Scientist: The target is a DUF7768 domain-containing protein from a Gammaproteobacteria bacterium: MRVFISGPYGDHNPKEVIAENVRKADKVARDLMAAGHLVYCPHTMSHGWEDDSRLTRERYLELDFSFLRFWAEGICRIPGESVGADAEMREATRLGLKWVDMPDVGQTNTQGPGDSIAGGIGG

The starting minibinder is: MRMVKSEEERDRVIRRLIELVEAKGPKTVEELKALIREAEREVGLKLSENEFWTVYGLVKAEYLQ

Predicted structure:
Amino acid sequence: MRVFISGPYGDHNPKEVIAENVRKADKVARDLMAAGHLVYCPHTMSHGWEDDSRLTRERYLELDFSFLRFWAEGICRIPGESVGADAEMREATRLGLKWVDMPDVGQTNTQGPGDSIAGGIGG
Amino acid sequence: MRMVKSEEERDRVIRRLIELVEAKGPKTVEELKALIREAEREVGLKLSENEFWTVYGLVKAEYLQ
Repeated sequence: MRVFISGPYGDHNPKEVIAENVRKADKVARDLMAAGHLVYCPHTMSHGWEDDSRLTRERYLELDFSFLRFWAEGICRIPGESVGADAEMREATRLGLKWVDMPDVGQTNTQGPGDSIAGGIGG
Repeated sequence: MRMVKSEEERDRVIRRLIELVEAKGPKTVEELKALIREAEREVGLKLSENEFWTVYGLVKAEYLQ
């Protein structure tokens, strides 16, 4: 499934907070890819772009919403307070995107294709 | 408490949450989060972490401001 990753970034927070949020989102993105999804991760797409003062918050939102509206089939909401992520979830819900869980070290969800690497899959 | 396994089960939790929000009128995000947990307990179904934050954001936008 094509999955949009939504979560806290911290545009105006200390660089350490931004780096941690990017690291968390990167892990979620890689875990989803490994599970057979395709991902768009705004955190890793625009990481390091904050030094370019020509790029406004509105421009990042335009970029992200273009993927959300024209590419994504699902959305994965990373925990944490984020006005941007809440806006993305509202748009995703309006568009009818599927809510995709983060892969966990011990995922126990028994629904959905390929969840928990259930047996019986030939590969 | 058993996890939500379908959109129908998720909707049961959301429907109960909306009833609680309309009855109690939460004024803060913490009160809203507490009502989500209360709705889970009353229905007997637990949202995933992703579902919790999605529901929180949607209801916050609709009912807190």

Where do they meet?

Colleague: Mainly, binder helix 3 lies against the target's strand residue R77, helical residues D86, M89, R90 and T93, and loop residues P79 to E81 and K98 to M102. The binder ends at 65, so higher numbers always belong to the target. All structures and effects on binding here are a model's predictions, not measurements.

Scientist: One candidate combines E7F, R10S, I14L and K60L. In helix 1, E7 pairs with K98, R10 rests on W99 and I14 grazes it. In helix 3, K60 pairs with E81 and D86. Is complex formation favoured or disfavoured?

Colleague: Strongly disfavoured, the model predicts, and it finds no reliable pose. Leucine cannot replace lysine's attraction to two acids, which may contribute, but the mutations aren't separated.

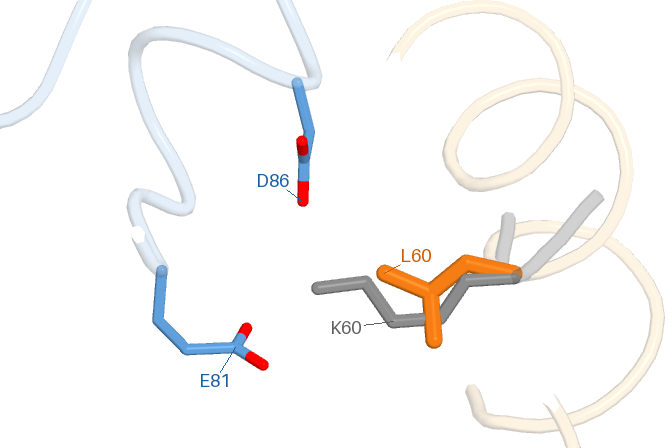
K60L laid onto the earlier pose near target E81 and D86, with the old side chain gray, the new one orange and target residues blue. The close-ups each come from a single predicted structure, whose polar contacts are dashed; the text goes by what most predictions agree on, which may be fewer bonds.

Scientist: Take E7D, E49D and Y56F. E7 pairs with K98, E49 touches P79, and Y56 lies against E81 and hydrogen-bonds to it. Do these undermine what the start does well?

Colleague: Yes, severely, with no convincing complex predicted. Both acids get shorter and the ring loses its hydroxyl, so lost reach or hydrogen bonding could be responsible.

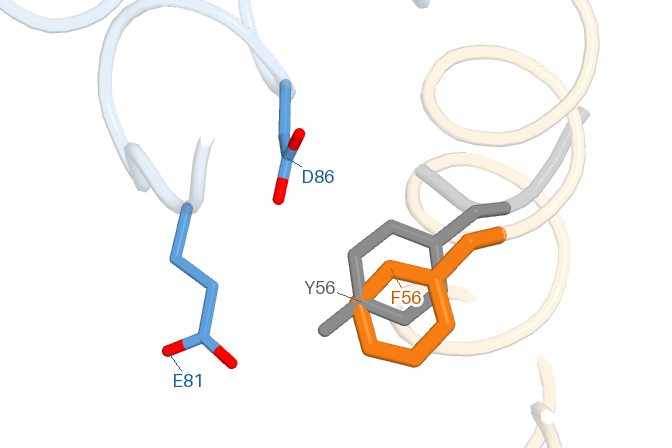
Y56F with target E81 and D86.

Scientist: What about E7Y, N50S and T54A? E7 has its K98 salt bridge, N50 bonds to the R77 and M102 backbones and touches D101 and M102, and T54 sits against M89 and W99. Is this worth synthesizing for tighter binding?

Colleague: Likely yes. It is predicted to bind better and becomes the working design. S50 keeps both backbone bonds, A54 keeps both neighbours, and Y7 only brushes K98 and W99. Smaller side chains may let helix 3 settle more comfortably, though no single mutation can take the credit.

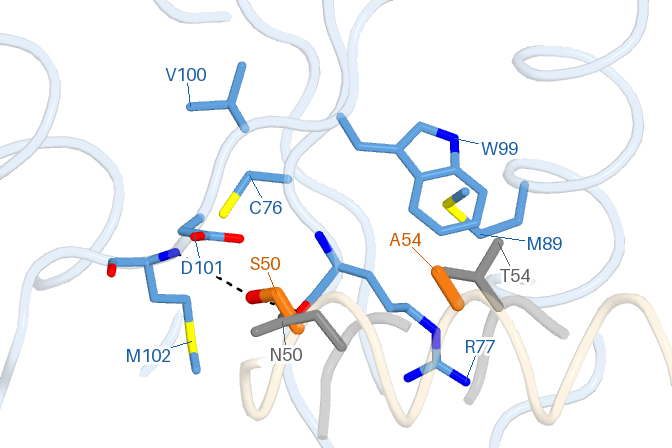
N50S and T54A with target R77, M89, W99 and M102 among their neighbours.

Scientist: E51, in helix 3, sits close to another acid, D101. With E51Y, does the binder become less sticky?

Colleague: No, it is predicted to be stickier, so Y51 joins the working design. The pose shifts, and the tyrosine lies against W99 and D101 and hydrogen-bonds to the W99 backbone. It probably helps both by removing repulsion and by adding contact.

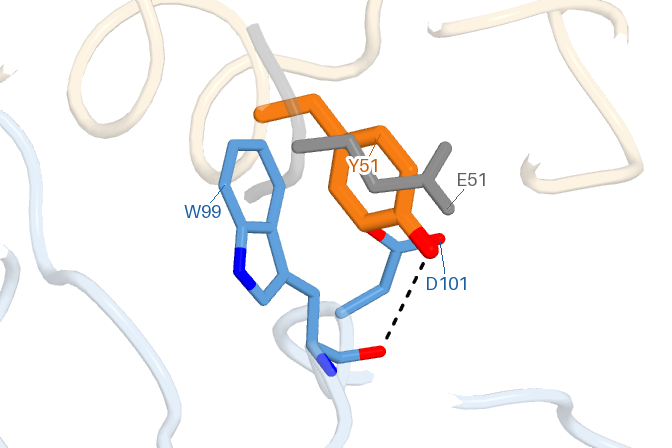
E51Y with target W99 and D101.

Scientist: What happens with A54N, V55A, K60E and A61Y? A54 touches M89 and W99, V55 touches W99, K60 pairs with E81 and D86, and A61 meets R90.

Colleague: Predicted binding gets much weaker, with no dependable pose. An acid facing E81 and D86 is one suspect, and a larger polar group against M89 and W99 is another.

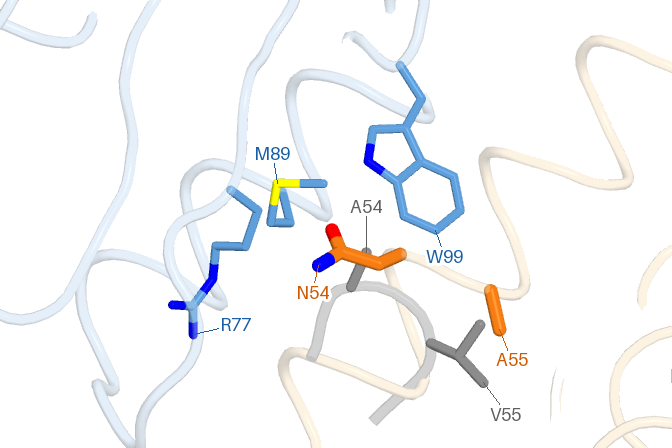
A54N and V55A with target R77, M89 and W99.

Scientist: R10 rests on W99. Does R10W strengthen or weaken the complex?

Colleague: It weakens it greatly in the prediction. W10 touches W99 and I117, but the pose moves and Y7 loses a bond it makes to the W99 backbone in the working design. The rigid ring may displace an arrangement that flexible arginine allows.

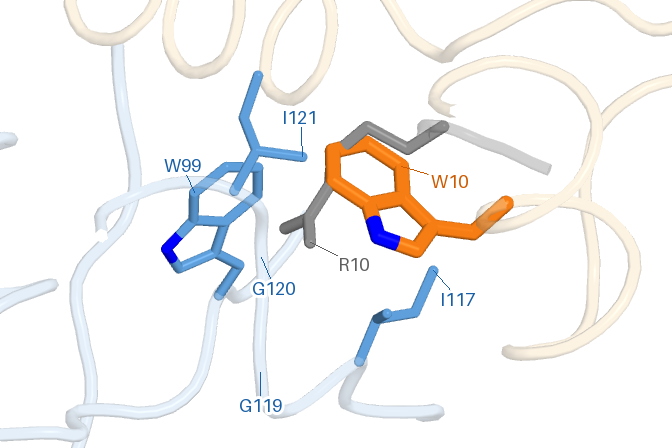
R10W with target W99, I117 and G119 to I121.

Scientist: G57, in helix 3, barely reaches D86 and R90. Is complex formation favoured by G57K?

Colleague: It is computed to be heavily disfavoured, and no clear pose emerges. Lysine might seem a natural partner for D86, but glycine probably marks a close approach with no room for a long side chain.

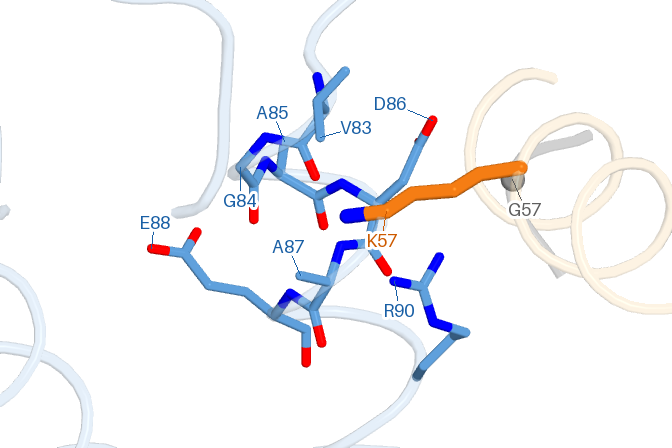
G57K laid onto the earlier pose, with target V83 to E88 and R90.

Scientist: Consider L17F, W53Y, A54T and Y56K. L17 has no steady target contact, W53 covers R77 and P79 to E81, A54 touches M89 and W99, and Y56 bonds to E81. Do they undermine the working design?

Colleague: Yes, predicted binding falls sharply. F17 stays clear of the target, Y53 lets go of E81, and T54 keeps its neighbours. K56 pairs with E81 and D86 but approaches positive R77. The pose shifts, adding some packing but costing Y7's backbone bond, the L58 contact with R90 and K60's bridge to E81. New salt bridges apparently don't make up for the rest.

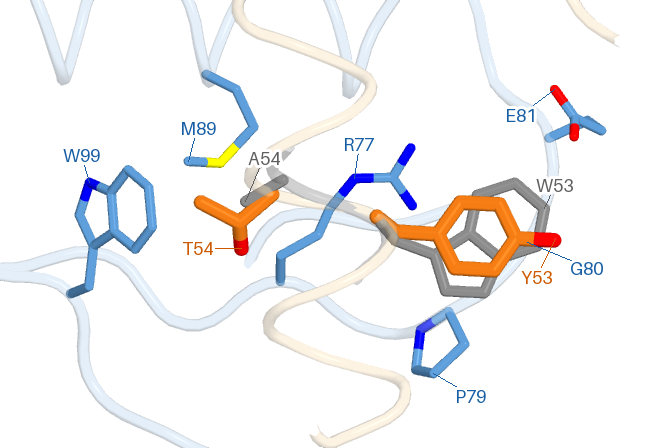
W53Y and A54T with target R77, P79 to E81, M89 and W99.

Scientist: Now V29D, S50N, Y51E and Y56H. V29, in helix 2, grazes E81, and Y56 bonds to it. S50 bonds to the R77 backbone, while Y51 engages W99 and D101. Is this worth making?

Colleague: No, it probably binds far worse, and the model cannot place it with confidence. It gives up Y51 and puts acids near both D101 and E81, plausibly causing repulsion.

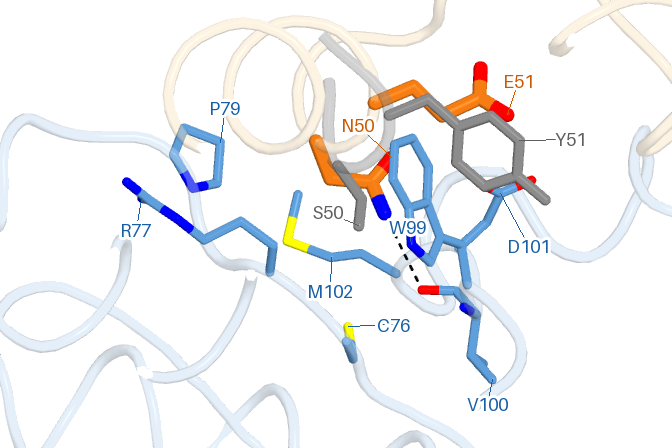
S50N and Y51E with target R77, W99, D101 and M102 among their neighbours.

Scientist: Another candidate has R10V, S48N, W53Y and A61E. R10 touches W99, loop residue S48 bonds to D101, W53 covers R77 and P79 to E81, and A61 meets R90. Is it less sticky?

Colleague: Much less, by prediction. E61 gains a salt bridge to R90, but V10 hardly reaches W99, N48 hardly reaches D101, and Y53 misses E81. Y51's backbone bond and K60's bridge to E81 also go. A looser hold around W99 and D101 may be the cost.

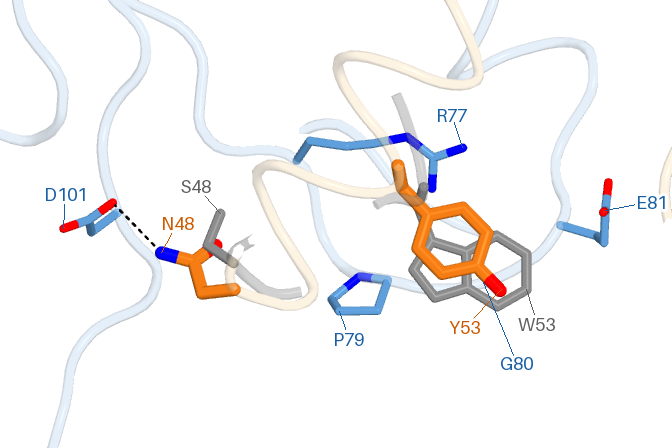
W53Y and S48N with target R77, P79 to E81 and D101.

Scientist: E49 skims P79 and M102, Y51 engages W99 and D101, and A61 touches R90. What happens if we go with E49K, Y51E and A61G?

Colleague: Binding is expected to weaken. In a shifted pose, K49 rests on P79, G61 nearly loses R90, and E51 faces D101 again. That fits the earlier gain from E51Y alone, although glycine may also destabilize the helix.

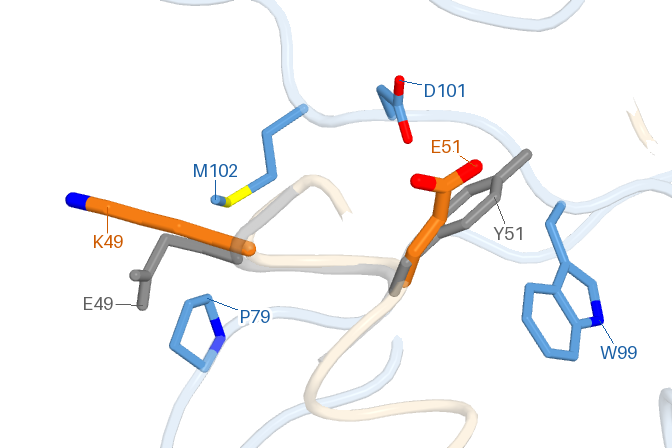
Y51E and E49K with target P79, W99, D101 and M102.

Scientist: Take K33R, S48K, W53M and A54I. K33, in helix 2, pairs with E81, and S48 bonds to D101. W53 covers R77 and P79 to E81, and A54 touches M89 and W99. Is the complex stronger or weaker?

Colleague: Far weaker in the model, with no trustworthy pose. Losing the flat ring at 53 or crowding position 54 could explain it, but neither is isolated.

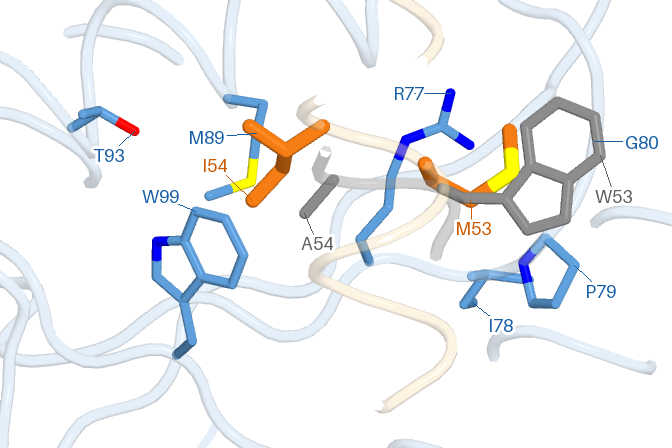
A54I and W53M laid onto the earlier pose, with target R77 to G80, M89, T93 and W99.

Scientist: What about W53Y, V55T, L58M and Q65N? W53 covers R77 and P79 to E81, V55 touches W99, L58 meets M89, R90, T93 and W99, and terminal Q65 has no steady contact. Is complex formation favoured?

Colleague: Favoured, according to the prediction, and all four enter the working design. Y53 keeps R77, P79 and G80, T55 only grazes W99, M58 lies on T93 and W99, and N65 stays free. Y56 moves from E81 to D86, and K60 loses E81. These contacts don't explain the gain. Y53 also appeared in two poor candidates, so its context seems to matter.

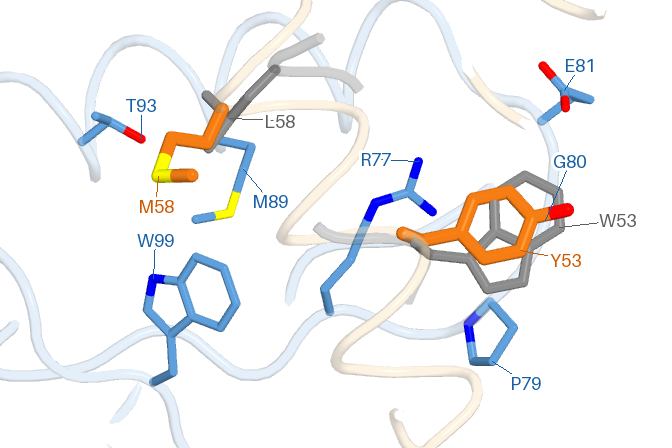
W53Y and L58M with target R77, P79 to E81, M89, T93 and W99.

Scientist: Y7 hydrogen-bonds to the W99 backbone. Does Y7F undermine the working design?

Colleague: Yes, modelled binding drops. F7 rests on K98 instead. Only the hydroxyl is removed, so its backbone bond probably matters.

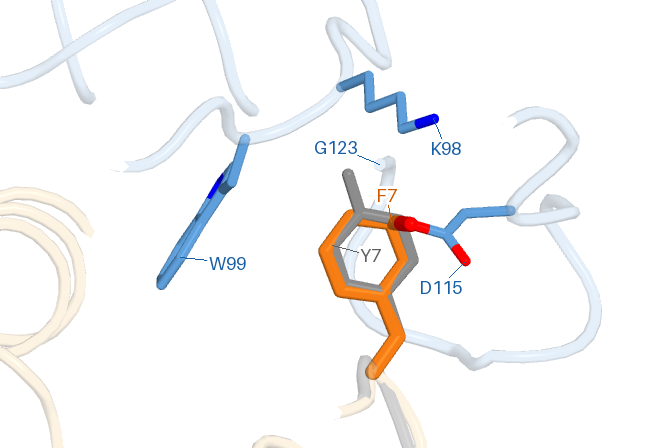
Y7F with the old binder laid onto the new pose, near target K98, W99, D115 and G123.

Scientist: Consider R10M, S50W and G57M. R10 touches W99, S50 bonds to the R77 backbone and touches M102, and G57 skims D86 and M89. Is that worth synthesizing?

Colleague: No, expected binding is far worse, without a credible pose. Two small residues become bulky and may hold helix 3 off the target, echoing G57K.

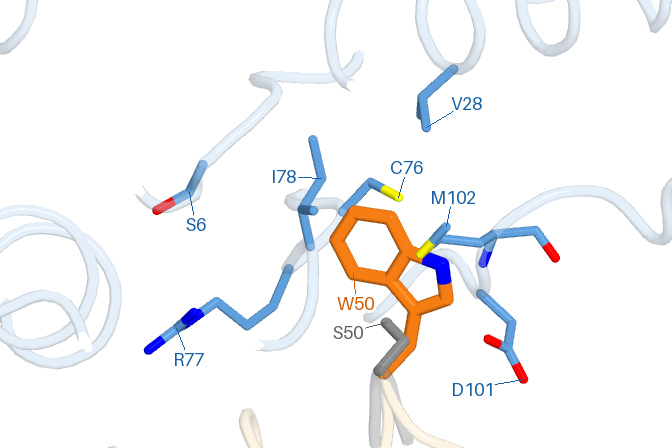
S50W laid onto the earlier pose, with target S6, V28, C76 to I78, D101 and M102.

Scientist: Y7 bonds to the W99 backbone, A54 touches R77, M89 and W99, and M58 touches T93 and W99. With Y7S, A54M and M58Y, is the binder less sticky?

Colleague: Yes, less sticky in the prediction. M54 and Y58 keep those neighbours, and Y58 adds I117. The pose shifts toward the target's tail, with S7 and R10 bonding to D115, and D11 and I14 touching I121. That glycine-rich stretch is probably flexible, and may be a poor exchange for the W99 bond.

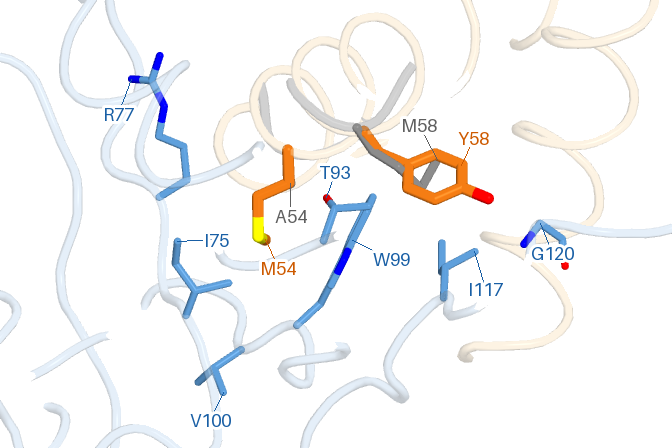
M58Y and A54M with the old binder laid onto the new pose, near target residues including R77, T93, W99 and I117.

Scientist: What happens with Y51E, Y53W, M58L and A61G? Y51 engages W99 and D101, Y53 covers R77, P79 and G80, M58 touches T93 and W99, and A61 meets R90.

Colleague: Predicted binding weakens. W53 and Y56 regain E81, with Y56 leaving D86. L58 trades W99 for R90, which G61 barely reaches, and E51 again sits by D101. Renewed repulsion and less coverage of W99 are plausible causes.

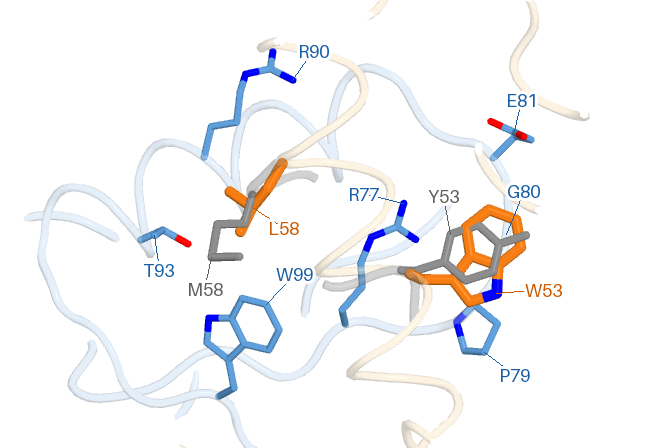
Y53W and M58L with target R77, P79 to E81, R90, T93 and W99.

Scientist: Which design comes out best overall?

Colleague: The one carrying E7Y, N50S, E51Y, W53Y, T54A, V55T, L58M and Q65N. It is predicted to bind far better than the start, with a confidently modelled interface: MRMVKSYEERDRVIRRLIELVEAKGPKTVEELKALIREAEREVGLKLSESYFYATYGMVKAEYLN

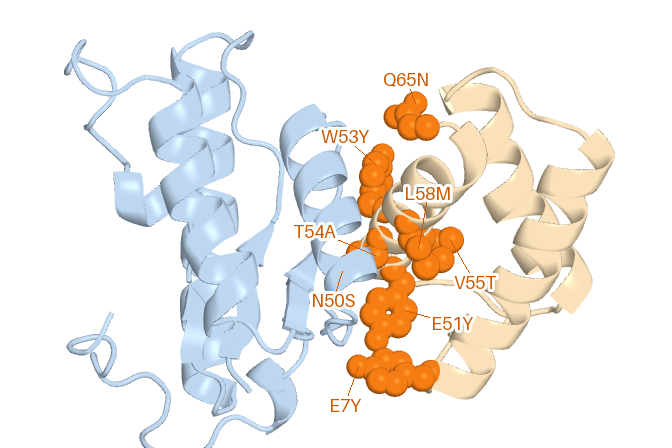
The final complex, with the target pale blue, the binder pale orange and side chains that differ from the start as orange spheres.

Scientist: So what does this target want from a binder?

Colleague: The predictions favour surrounding target W99. Tyrosines at binder positions 7 and 51 bond to its backbone, while R10, I14, A54 and M58 pack against it. Single mutations support Y7, R10, Y51 and G57, and the other preferences are less certain.

The favoured helix 3 has small residues at 50, 54 and 57, with S50 bonding to the R77 backbone, and an aromatic ring at 53 over R77, P79 and G80. Around the edges, S48 bonds to D101, lysines at 33 and 60 meet E81 and D86, Y56 rests on D86, and A61 on R90. The predictions argue against an acid at 51, tryptophan at 10 and a long side chain at 57. More tentatively, they disfavour acids facing E81 or D86, and trading the hold on W99 for contacts with the target's tail.